Nanobody edits on a helical, mixed-charge site of a bacterial DUF523 domain-containing protein

A single arginine stands out on the target site studied here: it lies on a helix, the only arginine in a patch that also offers leucines, alanines, a cysteine, a histidine, a lysine and several glutamates. A binder for this site therefore has to satisfy both greasy and charged neighbors. The target is a DUF523 domain-containing protein from Bacteria, and the binder is a nanobody, a single antibody domain that makes contact mainly through its three CDR loops. All structures and outcomes described here are computed; none has been measured.

Target sequence: MKKFLLSTCLAGENVRYDGGNNKIENAAFQRLVDAGLAVTACPEVDAGLSAPRRPCEIKGEGGGCAVLEGRAEVYGDDGQHLTEPFVKGAHMTLAKARENGCAAALLKHRSPSCGSTLIYDGTFSGVKIIGKGVTAALLAANGIRLFSEETLEEFLKYMEE

Starting nanobody sequence: QVQLVESGGGLVQAGGTLKLSCAASGSISSLISMAWYRQAPGKQRELVASIFRGGSTDYADSVKGRFTISKDNAENTLYLRMNSLKPEDTAVYYCKANRFARGLYYEYWGQGTQVTVSS

Here is the predicted structure of the unmutated complex.
Amino acid sequence: MKKFLLSTCLAGENVRYDGGNNKIENAAFQRLVDAGLAVTACPEVDAGLSAPRRPCEIKGEGGGCAVLEGRAEVYGDDGQHLTEPFVKGAHMTLAKARENGCAAALLKHRSPSCGSTLIYDGTFSGVKIIGKGVTAALLAANGIRLFSEETLEEFLKYMEE
Amino acid sequence: QVQLVESGGGLVQAGGTLKLSCAASGSISSLISMAWYRQAPGKQRELVASIFRGGSTDYADSVKGRFTISKDNAENTLYLRMNSLKPEDTAVYYCKANRFARGLYYEYWGQGTQVTVSS
Repeated sequence: MKKFLLSTCLAGENVRYDGGNNKIENAAFQRLVDAGLAVTACPEVDAGLSAPRRPCEIKGEGGGCAVLEGRAEVYGDDGQHLTEPFVKGAHMTLAKARENGCAAALLKHRSPSCGSTLIYDGTFSGVKIIGKGVTAALLAANGIRLFSEETLEEFLKYMEE
Repeated sequence: QVQLVESGGGLVQAGGTLKLSCAASGSISSLISMAWYRQAPGKQRELVASIFRGGSTDYADSVKGRFTISKDNAENTLYLRMNSLKPEDTAVYYCKANRFARGLYYEYWGQGTQVTVSS
């Protein structure tokens, strides 16, 4: 039975920046969680950021990869510089995935930490661009296959292999 | 490619202090993080302390308050100051560096330095 990494808000924990959650309501998925296969992580809360907290976006071209390379930064909508906790959280999440043998991750879409395909553009205006969050980029660079709640059917099929 | 060389290990009495150094062959200012790990005989290698590019640190519970990780970007050197040493701190200490470049993740390890704490 293979374990997978799961964004904590998708498990129903109130770790979103606004204090809410994004619990997945799907019976097949819940059976995997009930079987003990999910390893939860919230990179931002795990690194010490609160819930609730100010919304954050990556500023600079290149998304999470650029943040990891030192070419882009993460800011809150109040101007607080948050790159360091995002990078720390990404490493904590990678370590957790490695410790538990996770080859796949089911991550919250569009998050500046966990977005697998789209992220916000850093203007706090709702504009989305192609890119990965900081944690998602680190996990992908380490061979962990990424899914989101928008690709849940593909994830469930992957788990059945 | 980054080469890492540890130094400063040795034999010390319990309660003593040591300072480990890890010299890097290249710039450390752009590395995502650097860390100290240790491995005692018959045990798995364990994380001791990490330092991230912006200066944030993290410590294993067993060393918190006794050990201090730091780095000097100008000298390309990572440090571990170890106070109030205990016999259970006896291990080979390894320096690790992590680099992310062009979508690739690199891990570099030193060869280790022995620390022995006598009771």

Residues are numbered sequentially along each chain, so nanobody numbers may differ from standard antibody schemes. In the starting model, CDR3 supplies Phe100, which sits against the target's Cys65, Leu68, Glu69, Leu138 and Ala141; Tyr105, which covers Leu94, Leu138 and Asn142; and Glu107, which forms a salt bridge with the arginine, Arg98. CDR2 runs along the target's Glu84 and Lys88, with backbone hydrogen bonds from Gly54, Gly55 and Ser56 to Glu84. In CDR1, Ile32 rests on Leu68 and His91. This design is the first parent; each mutant is compared with the parent of the moment and replaces it only if it ranks better.

The first mutant carries one edit in CDR3, phenylalanine 100 to leucine. It is a much poorer predicted binder, and the parent stays. In the parent, the Phe100 ring fills a largely nonpolar patch formed by the target's Cys65, Leu68, Leu138 and Ala141, beside Glu69. The mutant has no reliable modelled pose, so its own contacts cannot be read. Leucine is also nonpolar but lacks the flat aromatic ring, which is probably what the patch misses.

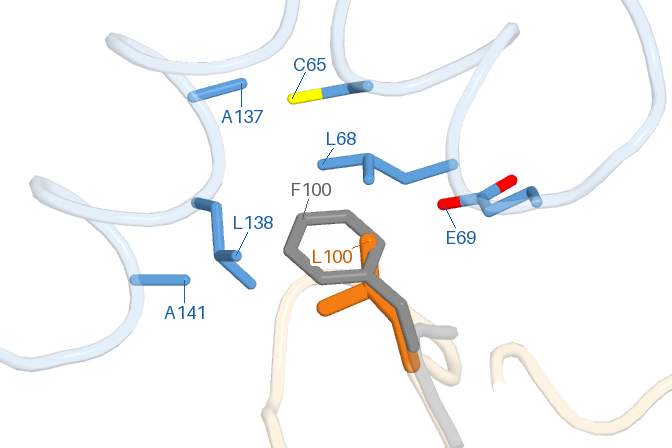
Phenylalanine 100 to leucine laid onto the parent's pose, with the old side chain in gray, the new one in orange and target residues including Leu68, Glu69 and Leu138 in blue. In every panel, a dashed line is a polar contact in that particular model; the text follows the consensus of the predictions, so the two can differ.

Next comes glutamate 107 to valine, also in CDR3. Predicted binding is far weaker, and the parent is kept. Glu107 pairs its negative charge with the positive charge of the target's Arg98. Valine has no charge to offer, so the likely cost is an unpaired arginine, although the mutant's interface is not modelled with any confidence.

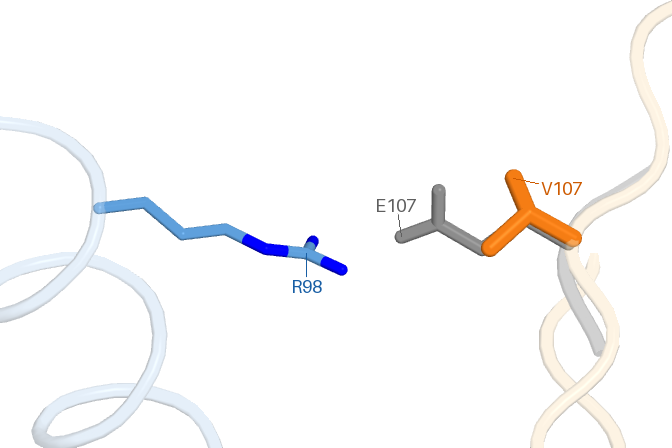
Glutamate 107 to valine laid onto the parent's pose, beside the target's Arg98.

The third mutant changes arginine 53 to glutamine, in CDR2. Computed binding goes down sharply, so the parent is unchanged. The Arg53 side chain hydrogen-bonds to the target's backbone at Val67 and Leu68. Glutamine can hydrogen-bond too, but it is shorter and uncharged, and it may not make up for the arginine. No trustworthy pose shows what it does instead.

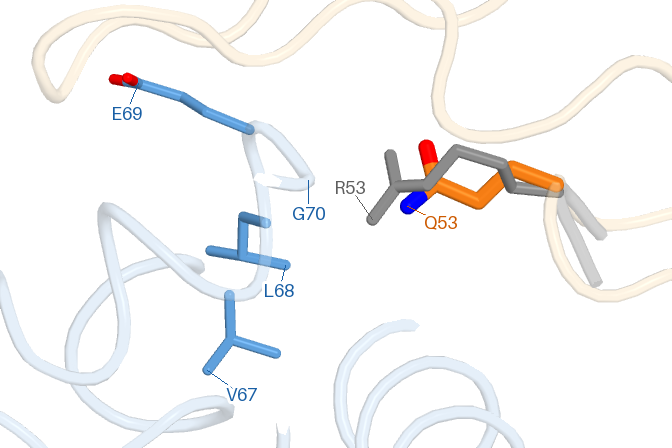
Arginine 53 to glutamine laid onto the parent's pose, near the target's Val67, Leu68, Glu69 and Gly70.

Three edits arrive together in the following mutant: glycine 54 to serine and aspartate 58 to isoleucine in CDR2, and phenylalanine 100 to tyrosine in CDR3. The combination is expected to reduce affinity severely, and the parent remains. Gly54 gives a backbone hydrogen bond to the target's Glu84, Asp58 lies against Lys88, and Phe100 occupies its nonpolar patch. Isoleucine removes a negative charge next to a lysine, and tyrosine brings a polar hydroxyl to greasy surroundings; either could hurt, but the trial cannot separate them.

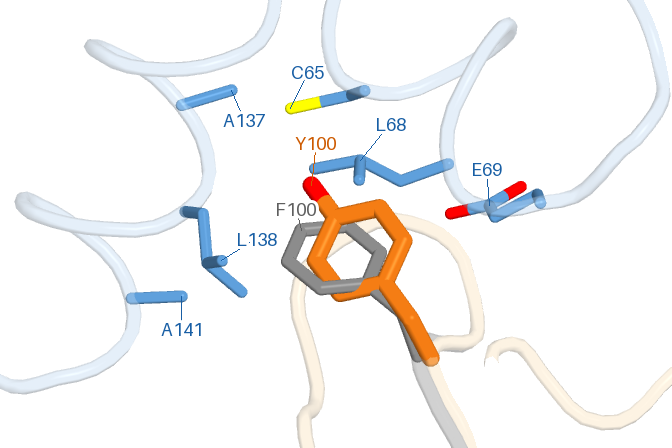
Phenylalanine 100 to tyrosine, one of three edits in this mutant, laid onto the parent's pose near the target's Cys65, Leu68, Glu69 and Leu138.

Another triple mutant combines glycine 55 to leucine, aspartate 58 to asparagine and glycine 103 to valine. It is predicted to be very harmful, leaving the parent in place. Gly55 and Gly103 each donate or accept a backbone hydrogen bond, to the target's Glu84 and Glu69 respectively, while Asp58 sits on Lys88. The edits put bulk at two glycines and take a charge from position 58. Bulk at the glycines is a plausible problem, but the blame cannot be divided.

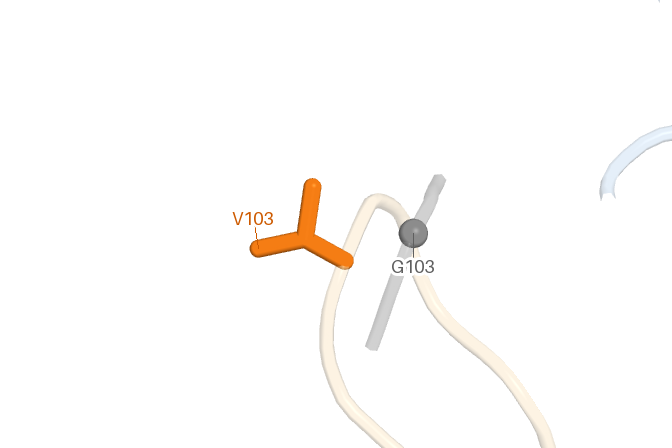
Glycine 103 to valine, one of three edits in this mutant, laid onto the parent's pose, with no target residue close enough to be drawn.

The next mutant joins serine 56 to leucine in CDR2 with alanine 101 to glutamine and arginine 102 to glutamate in CDR3. It is a better predicted binder and becomes the new parent. Ser56 made a backbone hydrogen bond to the target's Glu84 and touched its side; Leu56 lies on both Glu84 and Lys88, though the hydrogen bond is no longer listed. Position 101 has only slight contact with Glu69 before and after, and position 102 keeps its backbone hydrogen bond to Glu69. Elsewhere, Phe52 now reaches Val87 and Asp58 forms a salt bridge with Lys88. The wider contact around Lys88 probably helps, but the gain belongs to the set of edits, not to any one of them.

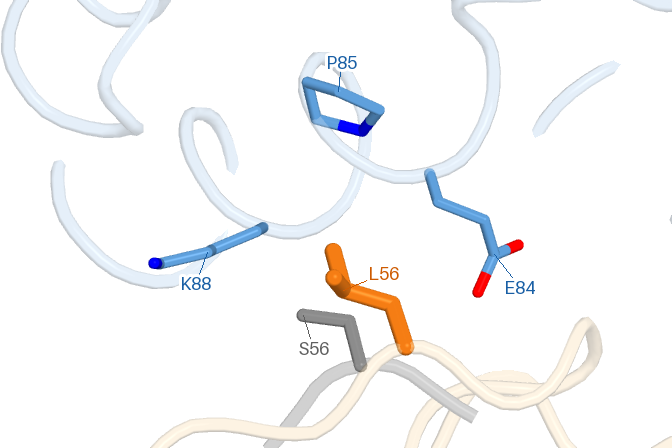
Serine 56 to leucine, one of three edits in this mutant, near the target's Glu84, Pro85 and Lys88.

On this new parent, phenylalanine 100 to leucine is tried again. Once more computed binding drops steeply, and the parent holds. Phe100 still covers the target's Cys65, Leu68, Glu69, Leu138 and Ala141, and the mutant again lacks a dependable pose. The improved CDR2 contacts do not rescue the loss, which supports the inference that an aromatic ring matters here.

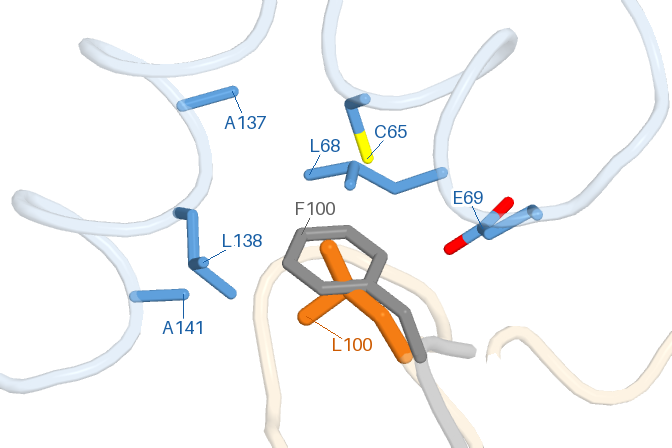
Phenylalanine 100 to leucine on the newer parent, near the target's Cys65, Leu68, Glu69 and Leu138.

Glycine 54 to leucine is a single edit in CDR2. Predicted binding is stronger, and this mutant is the next parent. The backbone hydrogen bond from position 54 to the target's Glu84 survives, and the new side chain adds contact with Glu84 itself. In exchange, Arg53 loses its hydrogen bond to the backbone of Leu68. The added side-chain surface, where glycine had none, likely outweighs that loss.

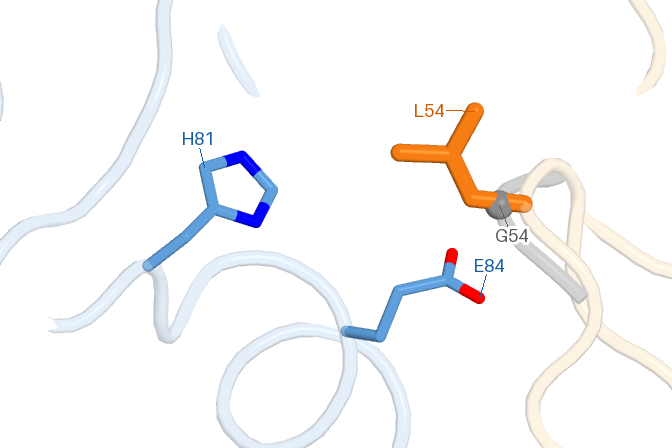
Glycine 54 to leucine, near the target's His81 and Glu84.

A further mutant holds arginine 53 to asparagine, asparagine 98 to histidine and glutamate 102 to tyrosine. It is a far poorer predicted binder, and the parent stands. In this parent, Arg53 makes only loose contact with the target's Gly70, Glu73 and Glu84, Asn98 grazes His91, and Glu102 contributes a backbone hydrogen bond to Glu69. One plausible factor is the loss of a positive charge at position 53 close to two glutamates, but the three edits are not separated.

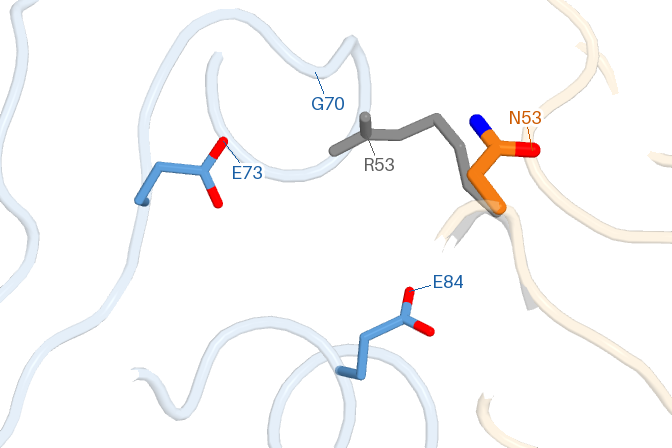
Arginine 53 to asparagine, one of three edits in this mutant, laid onto the parent's pose near the target's Gly70, Glu73 and Glu84.

In CDR1, isoleucine 32 to valine is expected to enhance affinity, and the mutant becomes the parent. Ile32 touched the target's Leu68, Val87 and His91; the smaller Val32 keeps only His91. At the same time Tyr105 gains contact with His91. That aromatic contact may repay what the shorter side chain gives up.

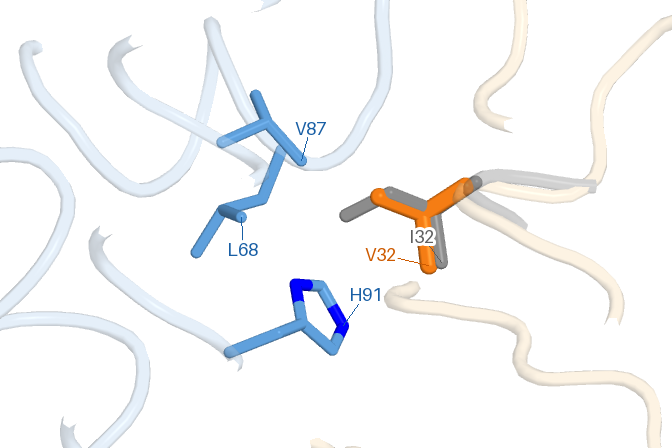
Isoleucine 32 to valine, near the target's Leu68, Val87 and His91.

Its neighbor is edited next, serine 33 to lysine. This mutant is a poorer predicted binder, and the parent is retained. Ser33 hardly meets the target's His91, whereas Lys33 lies against it. Arg53 gains hydrogen bonds to Leu68 and Glu84 but gives up the salt bridge it makes with Glu73 in this parent. Losing that charge pairing may account for the decline, despite the extra contacts.

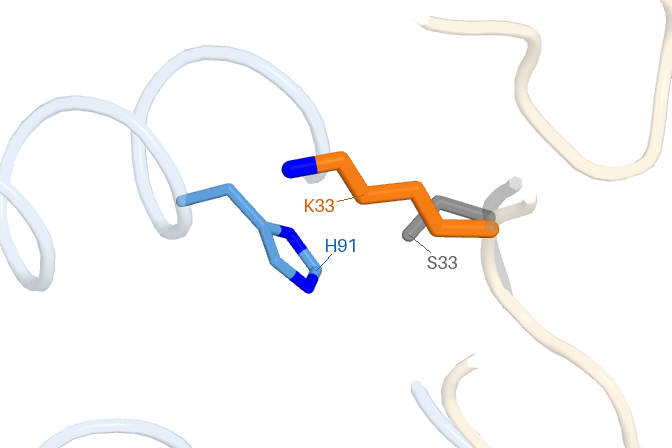
Serine 33 to lysine, near the target's His91.

With glutamate 102 to serine, in CDR3, predicted binding is essentially unchanged, so the edit is harmless but is not carried forward. Both residues make the same backbone hydrogen bond to the target's Glu69. Since that bond does not use the side chain, it is reasonable that the swap matters little.

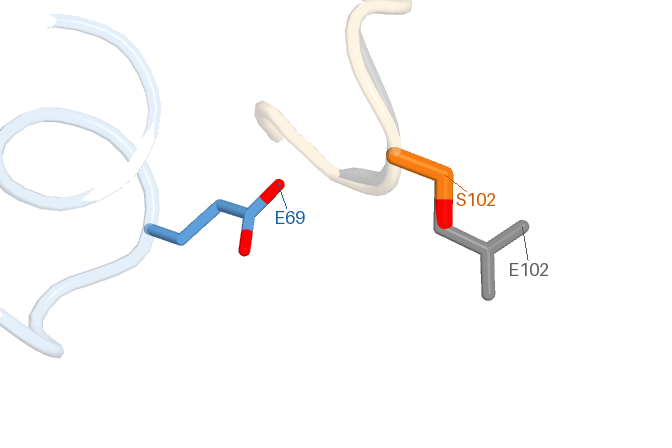
Glutamate 102 to serine, near the target's Glu69.

The next mutant combines leucine 56 to threonine, aspartate 58 to leucine and glycine 103 to alanine. Together they are predicted to be extremely harmful, and the parent does not change. Leu56 covers the target's Glu84, Pro85 and Lys88 and has a backbone hydrogen bond to Glu84; Asp58 holds its salt bridge with Lys88; Gly103 lies near Glu69 and Ala141. Loss of the negative charge facing Lys88 is a likely contributor, though not an isolated one.

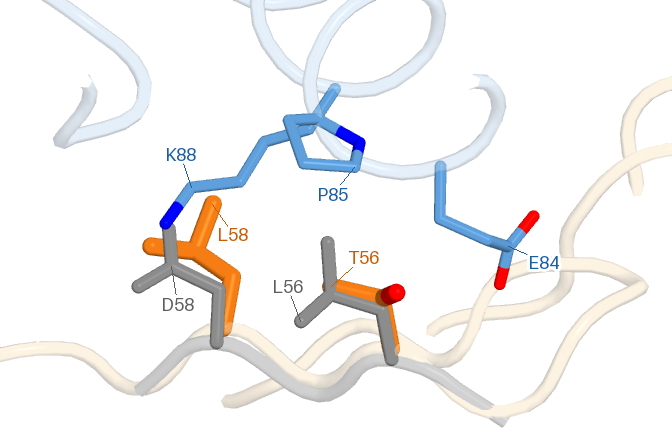
Leucine 56 to threonine and aspartate 58 to leucine, two of three edits in this mutant, laid onto the parent's pose near the target's Glu84, Pro85 and Lys88.

Glutamine 101 to alanine follows, in CDR3. Computed binding goes down, and the parent is kept. Both side chains make only marginal contact with the target's Glu69, and the mutant even gains backbone hydrogen bonds from Arg53 to Glu84 and from Gly103 to Glu69. The listed contacts do not explain the drop.

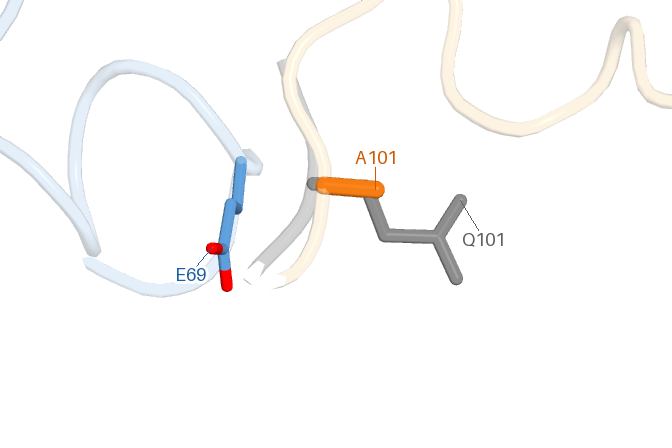
Glutamine 101 to alanine, near the target's Glu69.

Glycine 55 to phenylalanine, in CDR2, is predicted to be strongly harmful; the parent survives. Gly55 gives a backbone hydrogen bond to the target's Glu84. A large ring in place of no side chain probably disturbs this close approach, but the mutant has no pose firm enough to confirm it.

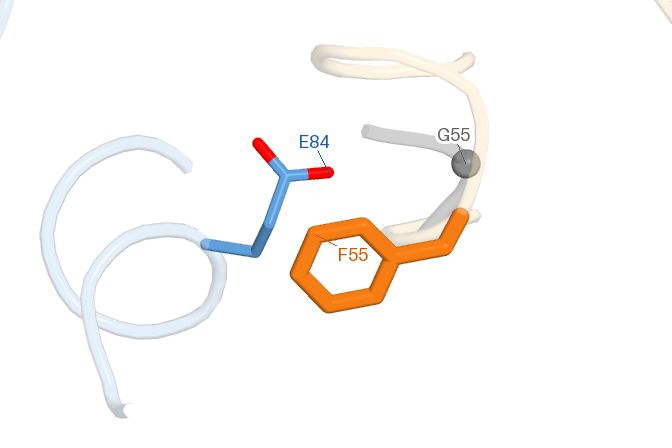
Glycine 55 to phenylalanine laid onto the parent's pose, near the target's Glu84.

The last mutant brings together arginine 53 to glutamate, glycine 103 to proline and tyrosine 105 to phenylalanine. Its predicted binding is much weaker, and the parent remains. Arg53 has a salt bridge with the target's Glu73, and Tyr105 both hydrogen-bonds to His91 and covers His91, Leu94, Leu138 and Asn142. Glutamate would set like charges against each other at Glu73, a probable penalty, while phenylalanine lacks the hydroxyl and proline stiffens the loop. Their shares cannot be told apart.

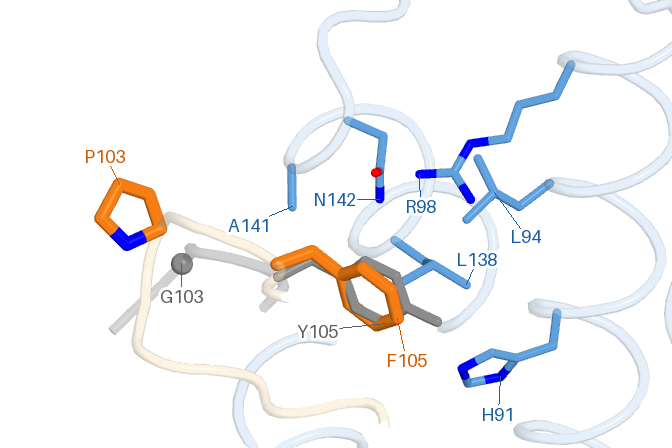
Tyrosine 105 to phenylalanine and glycine 103 to proline, two of three edits in this mutant, laid onto the parent's pose near the target's His91, Leu94, Arg98 and Leu138.

The overall best design is therefore the isoleucine 32 to valine mutant, which also carries Leu54, Leu56, Gln101 and Glu102. It is a far better predicted binder than the starting nanobody, and its modelled interface is confident.

Final nanobody sequence: QVQLVESGGGLVQAGGTLKLSCAASGSISSLVSMAWYRQAPGKQRELVASIFRLGLTDYADSVKGRFTISKDNAENTLYLRMNSLKPEDTAVYYCKANRFQEGLYYEYWGQGTQVTVSS

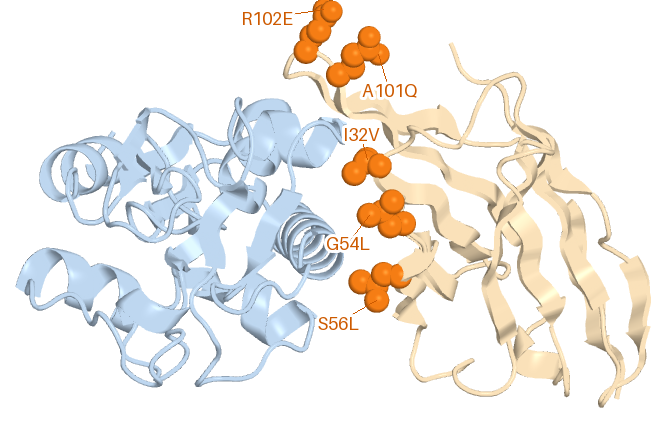
The whole final complex, with the target in pale blue, the nanobody in pale orange and the side chains that differ from the start shown as orange spheres.

The predictions favor a binder that matches this target's mixed surface. At position 100, they favor phenylalanine for the patch around Leu68, Leu138 and Ala141: leucine fails twice on its own, and tyrosine fails in company. At position 107, a negative charge should face Arg98. Position 53 favors arginine, near Glu73 and the backbone of Leu68; glutamine fails alone, while asparagine and glutamate fail only within combinations. Along Glu84 and Lys88, leucine at 54 is favored, and leucine at 56 appears in the best design, though its own effect is never isolated. Aspartate 58 suits Lys88, and every mutant that replaces it does badly, always with other edits present. Tyrosine 105 makes good use of His91 and its neighbors, but its hydroxyl is not tested alone. Valine is favored over isoleucine at 32, and serine over lysine at 33. Glycine is best kept at 55, where phenylalanine alone is harmful, and probably at 103, where the evidence comes only from combinations. Position 102 tolerates glutamate or serine, while glutamine is favored over alanine at 101 for reasons the contacts leave open. The main things to avoid are losing the charge partners of Arg98 and Glu73, replacing the ring at 100, and adding bulk at glycine 55.